# Nanobody design against a Bacteroidota peptidyl-prolyl isomerase

The target is a peptidyl-prolyl cis-trans isomerase from Bacteroidota.

Target sequence: MTESGSGLRYMIYEEGNGLTAKKGILATINYSIKVITGDIVYSSRQDGPLTFIVGKGEVISGLEEGILLLNVGDKAKFIIPSHLAYGLVGDGNLIPAKTTLIYDIELLNLKQPN

Starting nanobody, numbered sequentially along the chain: QVQLQESGGGLVQAGGSLRLSCAASGNISSIRIMGWYRQAPGKERELVAGINRVRDAKYADSVKGRFTISRDNAKNTVYLQMNSLKPEDTAVYYCAVNTHPLLVSLDVFAYWGQGTQVTVSS

Here is the predicted structure of the unmutated complex.
Amino acid sequence: MTESGSGLRYMIYEEGNGLTAKKGILATINYSIKVITGDIVYSSRQDGPLTFIVGKGEVISGLEEGILLLNVGDKAKFIIPSHLAYGLVGDGNLIPAKTTLIYDIELLNLKQPN
Amino acid sequence: QVQLQESGGGLVQAGGSLRLSCAASGNISSIRIMGWYRQAPGKERELVAGINRVRDAKYADSVKGRFTISRDNAKNTVYLQMNSLKPEDTAVYYCAVNTHPLLVSLDVFAYWGQGTQVTVSS
């Protein structure tokens, strides 16, 4: 795995051939999120894909950084330390305080917002 | 899948206070972000305040120091305490929520209530 200067660790394990994500674009992703202990806490299989505007702080900062590394069709794992995720308090639900997360992400589509 | 029931609006004199409430029902286990928007006649809808499950909050500059957002996670209810009300606060106030587990922004919402009128007389 590669580690960035922020402490984000990542591996693109399946490469697509589409456009690269950038700030201001609508991105649509499949996701599976685990706590480091291996339990899946959230997945797009349960809640459907997520569409969000990249660079607006709509998702945790680790994913904001990670999505910019992806092309449409990529599948990647991100290991996201808590300072890039939900920090000292967690998400008030299934993610405890001070928890490193594993995001398994597929970038499905990029589209101009309107 | 989520129903929002607002209450607490009404007529109040300038300088007065009101407390808005909004209870969510339906598929409530997924509610992440709750908040309030307002729309005055002839104006665009604007954010008033948003709050997450760990009670981090965001406020519009025009209401900072006067309004306080809070929530009861067990009741899936969000509140807006509005103090030192001004005629400029007159608007329809809408409860809003977002349910997607990955969204952390305090100003992105997917579901809105019917609105409750707040009128501040001078």

Every structure and every effect on binding described here is computed, not measured.

## CDR3 and its neighbouring loops

Q: What does the binder mutation V104->I do in CDR3?

A: By the model, the nanobody is about as likely to bind as before. Like valine, isoleucine rests against target V59, I60 and Y86 and shares a backbone hydrogen bond with E58. This hydrophobic patch seems to accept the extra carbon without rewarding it. The starting sequence remains the working design.

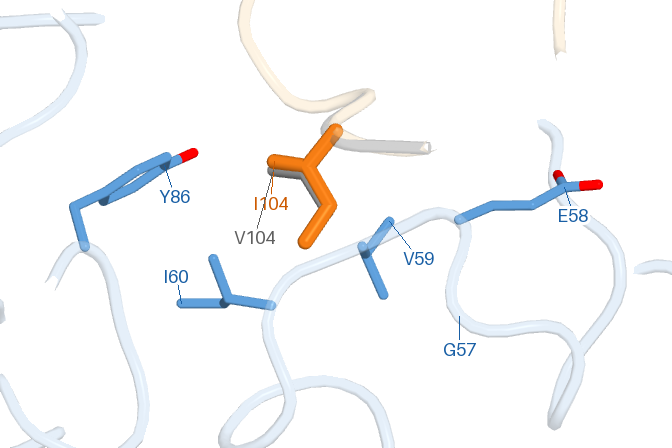
Binder V104->I, with the old side chain gray, the new one orange and target G57, E58, V59, I60 and Y86 blue. Throughout, dashed lines are the polar contacts of just the one model drawn; the description keeps to bonds found in a majority of the models.

Q: How do R53->Y and V54->H fare together in CDR2?

A: The model finds this variant far less likely to bind. In the working design, binder R53 lies against target G92 and hydrogen bonds to its backbone, while binder V54 meets target V89. The variant cannot be placed reliably. Two aromatic rings may fit this target loop poorly, though neither is tested alone.

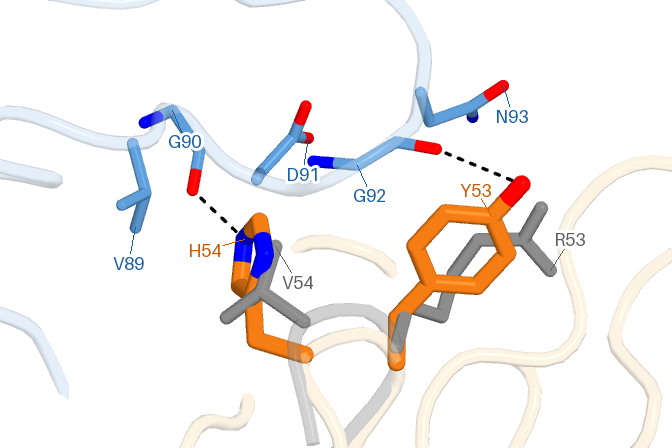
Binder R53->Y and V54->H beside target residues V89 through N93.

Q: What about R32->K in CDR1 with V54->M?

A: Binding becomes far less likely in the model. Binder R32 originally grazes target Y42 and N93, and binder V54 touches target V89. Lysine keeps the charge but offers fewer hydrogen bonds, and methionine is longer and more flexible than valine. With no dependable structure for the variant, either could be responsible.

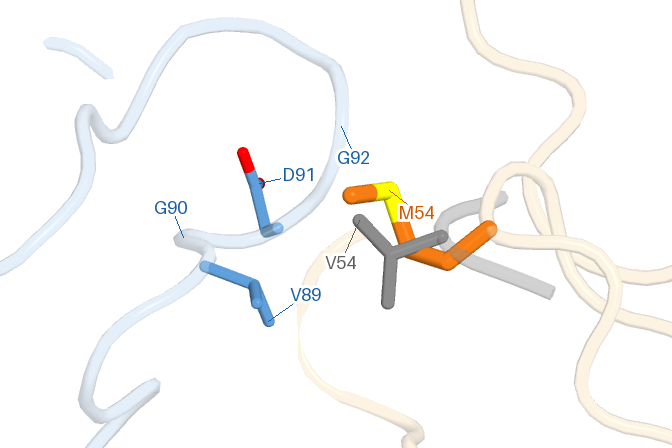
Binder V54->M near target V89, G90, D91 and G92.

Q: What follows from P101->H and V104->N in CDR3?

A: This pair leaves the nanobody much less likely to bind, by the model. Beforehand, binder P101 sits against target Y42 and D47, and binder V104 covers the hydrophobic patch. Afterwards, the binding arrangement is uncertain. Losing proline's rigidity and putting a polar amide on a greasy surface are both plausible costs.

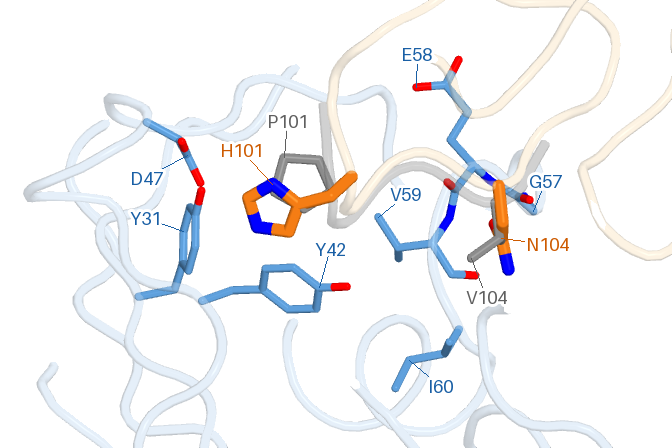
Binder P101->H and V104->N among target residues including Y42, D47, V59 and I60.

Q: How does the model respond to L103->V with F109->M?

A: It judges the nanobody more likely to bind, and both mutations enter the working design. Binder L103 rests on target L50 and E58, which the shorter valine only brushes. Binder position 109 has no lasting target contact in either form. Elsewhere, binder R32 gains a salt bridge to target D91. A subtle repositioning may be involved, but the contacts at the mutated sites do not explain the gain.

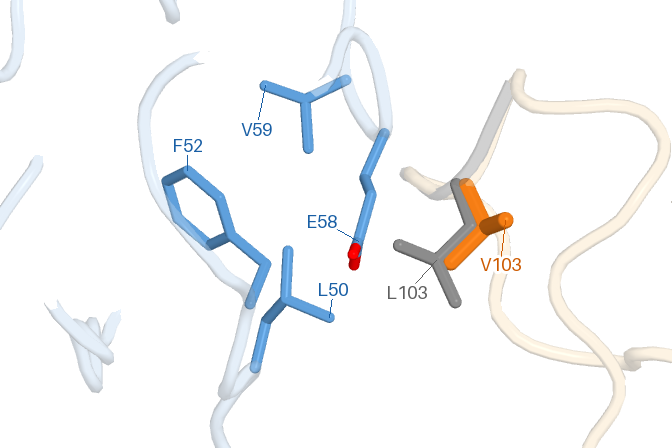
Binder L103->V beside target L50, F52, E58 and V59.

## The rim of the interface and beyond

Q: What happens with S29->R in CDR1 and S105->A in CDR3?

A: Binding is more likely, by the model, so the working design takes on both. Binder S29 has no steady partner, whereas arginine reaches target Q46, hydrogen bonds to its backbone and forms a salt bridge with target D47. Binder S105 by now only skims target G57 and E58, while alanine settles against E58. Pairing opposite charges probably helps, but this trial cannot divide the credit.

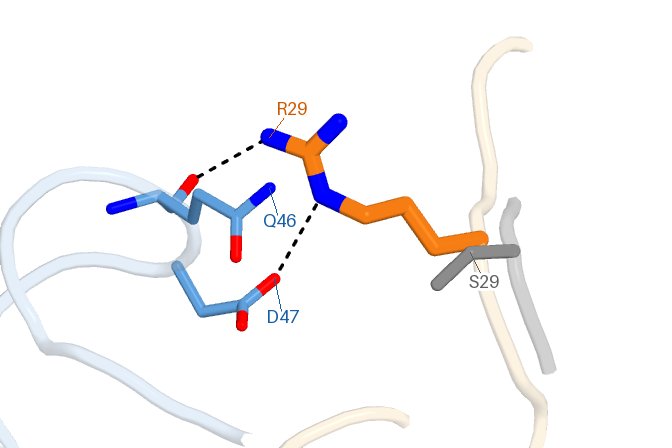
Binder S29->R with target Q46 and D47.

Q: Does A110->D in CDR3 change the prediction?

A: The modelled likelihood of binding stays about level. Neither alanine nor aspartate holds a contact with the target, so the new charge apparently has nothing there to engage. The working design keeps A110.

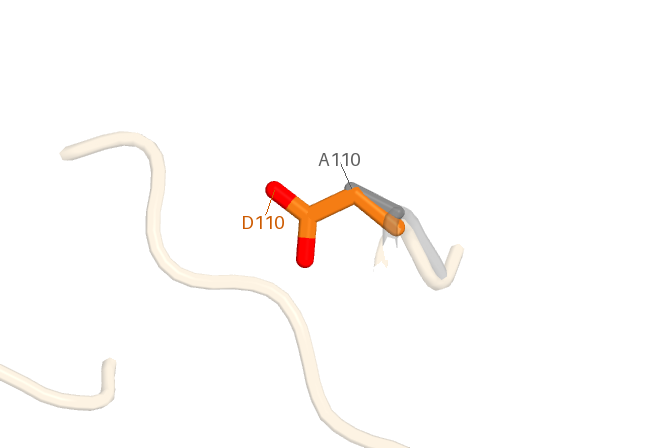
Binder A110->D, with no target residue close enough to draw.

Q: What is the effect of R55->G in CDR2?

A: The nanobody is about equally likely to bind, by the model. Unlike its neighbours R53 and V54, binder R55 makes no persistent target contact, and neither does glycine. That may be why removing a whole side chain matters so little. The mutation is not kept.

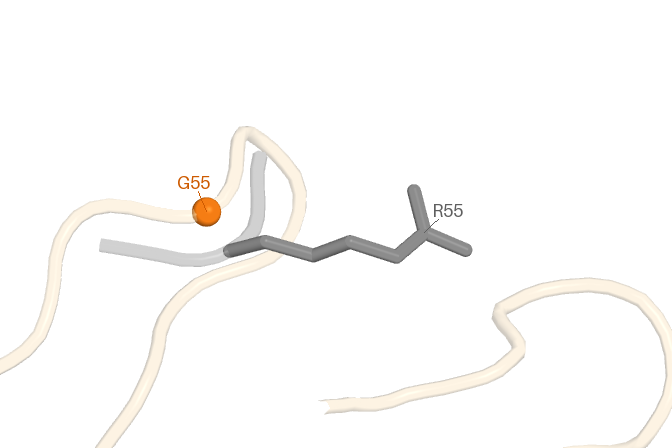
Binder R55->G, shown without any nearby target residue.

Q: And A57->T, further along CDR2?

A: The model sees essentially the same chance of binding. Threonine adds a hydroxyl and some bulk, but like alanine it finds no regular partner on the target. A57 stays.

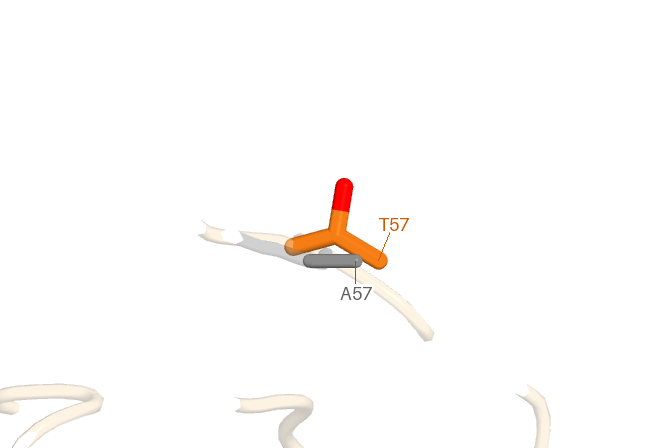
Binder A57->T, with the target out of drawing range.

## The CDR3 tip and its flanking contacts

Q: What does L102->G do?

A: It makes the nanobody less likely to bind, by the model, and is set aside. Binder L102 nestles against target Y31, I33 and L50. Glycine gives up that packing, and its backbone instead hydrogen bonds to target Y86 and the backbone of I60. Binder S30 and R53 gain contacts with target N93, and binder H100 trades packing on target Y31 for D47. Meanwhile, target D47 loses its salt bridge with binder R29 and its contact with binder P101. The new hydrogen bonds apparently cannot repay these losses.

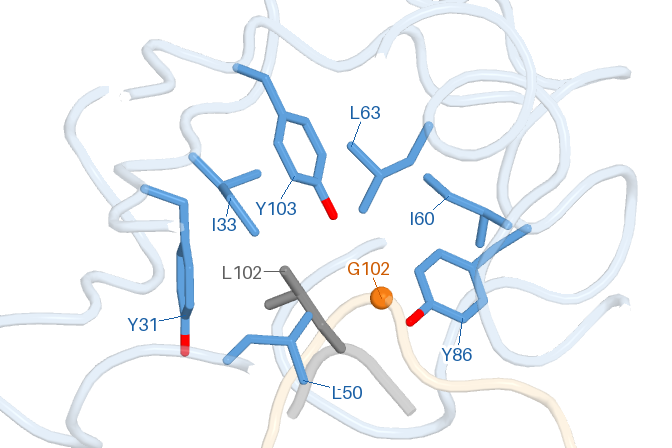
Binder L102->G amid target residues including Y31, I33, L50, I60 and Y86.

Q: How does V103->I compare with the working design?

A: The model rates it more likely to bind, and I103 is carried forward. Where valine only brushes target L50 and E58, isoleucine makes a solid contact with L50. Its extra carbon plausibly supplies the reach. The original leucine also reaches L50, so the branching near the backbone that valine and isoleucine share may matter as well.

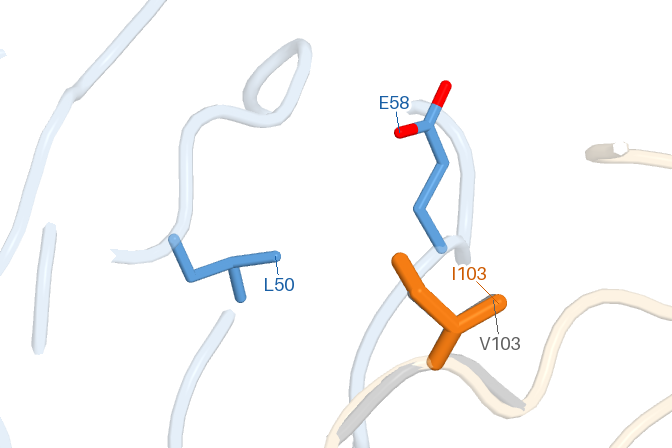
Binder V103->I next to target L50 and E58.

Q: What comes of P101->G on its own?

A: Predicted binding becomes far less likely. Proline's ring lies against target Y42 and D47, whereas the glycine variant yields no trustworthy placement. Glycine removes both a packing surface and a backbone restraint, so proline may serve to shape CDR3 as well as to touch the target.

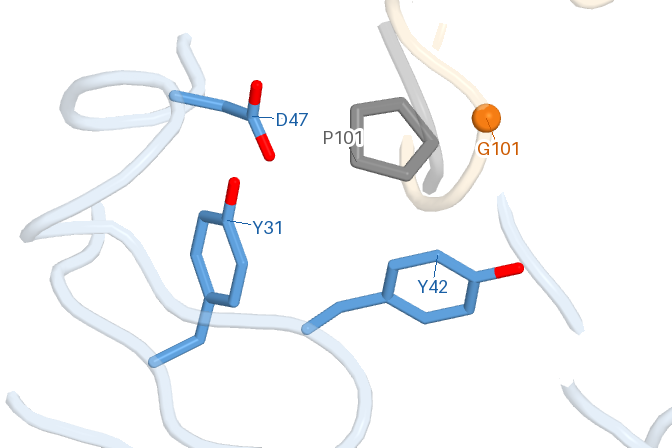
Binder P101->G, laid onto the earlier design's pose, near target Y31, Y42 and D47.

Q: How do V54->H and L102->F perform together?

A: By the model, this variant is far less likely to bind. Histidine keeps the contact with target V89 and adds a hydrogen bond to the G90 backbone. Phenylalanine retains leucine's partners and also reaches target V59, I60, L63 and Y103, while its backbone hydrogen bonds to I60 and Y86. CDR1 gains contacts too. However, binder H100 stops packing against target Y31, and target D47 loses both its salt bridge to binder R29 and its contact with binder P101. The ring may pull the loop out of position, although histidine could share the blame.

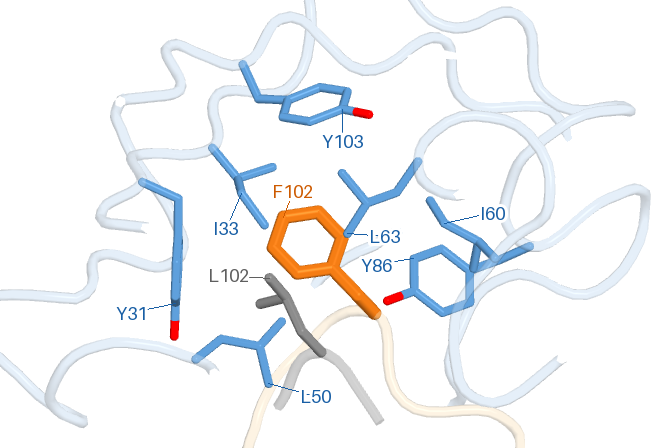
Binder L102->F surrounded by target Y31, I33, L50, I60, L63, Y86 and Y103.

Q: What if S30->R is combined with A105->S?

A: The result is less likely to bind, according to the model. Binder S30 only grazes target N93, while arginine hydrogen bonds to it. Serine at binder position 105 still touches target E58, as binder I103 now does, but it lacks alanine's backbone hydrogen bond to that residue. This fits a preference for alanine, though both trials at position 105 include a second mutation.

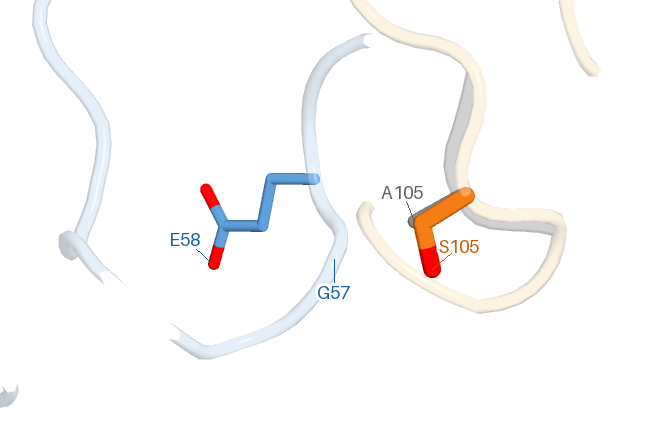
Binder A105->S alongside target G57 and E58.

Q: Where does R53->D with L102->Y lead?

A: The model makes binding much less likely. It offers no reliable structure to set against binder R53's hydrogen bond to target G92, or binder L102's packing with target Y31, I33 and L50. Aspartate lacks arginine's reach and hydrogen bond donors, and might be repelled by target D91. Tyrosine brings bulk and a hydroxyl to a largely nonpolar pocket. Either could account for the drop.

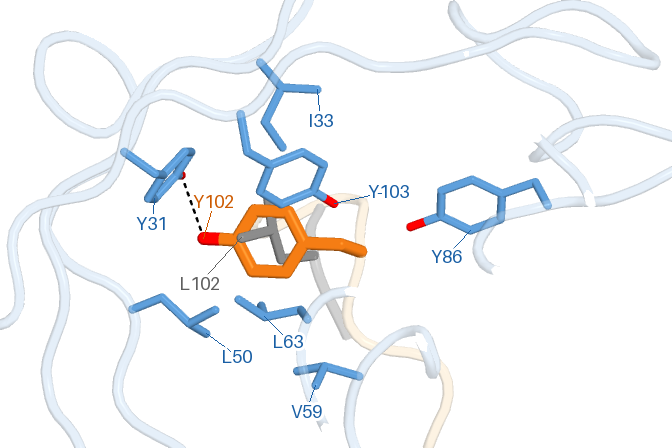
Binder L102->Y with target residues including Y31, I33, L50 and Y86.

Q: What does L102->F do when paired with S30->N?

A: This nanobody is far less likely to bind, by the model. Asparagine lies against target Y42, where serine only skims N93. Phenylalanine adds target I29, V59, I60, L63, Y103 and I105 to leucine's partners, plus a backbone hydrogen bond with I60. Binder R32 and R53 also gain contacts. Yet binder H100, P101 and V104 lose their packing against target Y31, D47 and Y86, respectively. Both phenylalanine trials suggest that filling the pocket further disturbs the neighbours, though neither isolates the mutation.

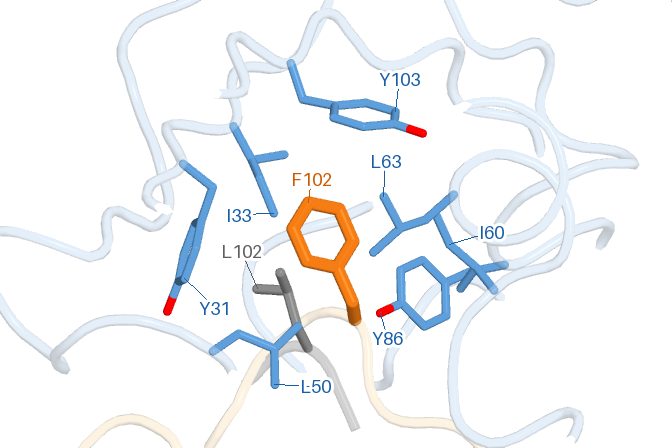
Binder L102->F, from the pairing with S30->N, near target residues including Y31, I60, L63 and Y103.

## The whole interface

The best design carries S29->R, L103->I, S105->A and F109->M. By the model, it is far more likely to bind than the starting nanobody, and its interface is predicted with confidence.

Final sequence: QVQLQESGGGLVQAGGSLRLSCAASGNIRSIRIMGWYRQAPGKERELVAGINRVRDAKYADSVKGRFTISRDNAKNTVYLQMNSLKPEDTAVYYCAVNTHPLIVALDVMAYWGQGTQVTVSS

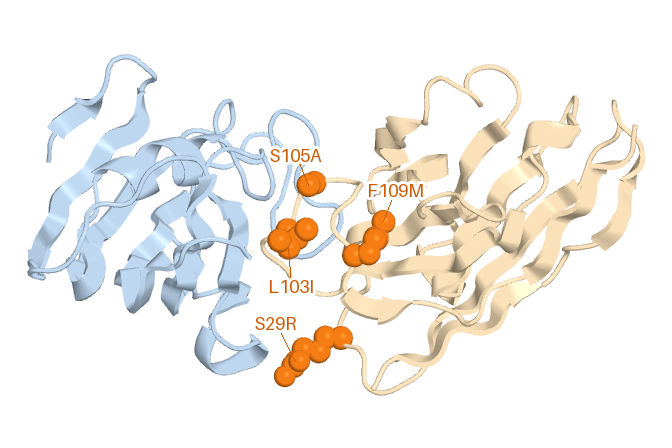
The final complex, with the target pale blue, the binder pale orange and the side chains that differ from the start as orange spheres.

The predictions favor a CDR3 that presents modestly sized nonpolar side chains: P101 against target Y42 and D47, L102 against target Y31, I33 and L50, and I103 against target L50. Valine or isoleucine at binder position 104 suits target V59, I60 and Y86. Binder H100 hydrogen bonds to target Y31, while target E58 meets binder V108 and shares backbone hydrogen bonds with binder V104 and A105.

Around this core, the favored design uses arginines: binder R29 and R32 pair with target D47 and D91, and binder R53 hydrogen bonds to the backbone of target G92. Binder V54 supplies a compact partner for target V89. The mutations tried at binder positions 55, 57 and 110 make little difference.

The predictions argue against glycine at binder position 101 or 102. On the weaker evidence of paired mutations, they also discourage aromatic rings at 102, asparagine at 104 and replacing R53 or V54. Above all, they favor preserving the fit of the whole CDR3 tip over adding contacts at a single residue.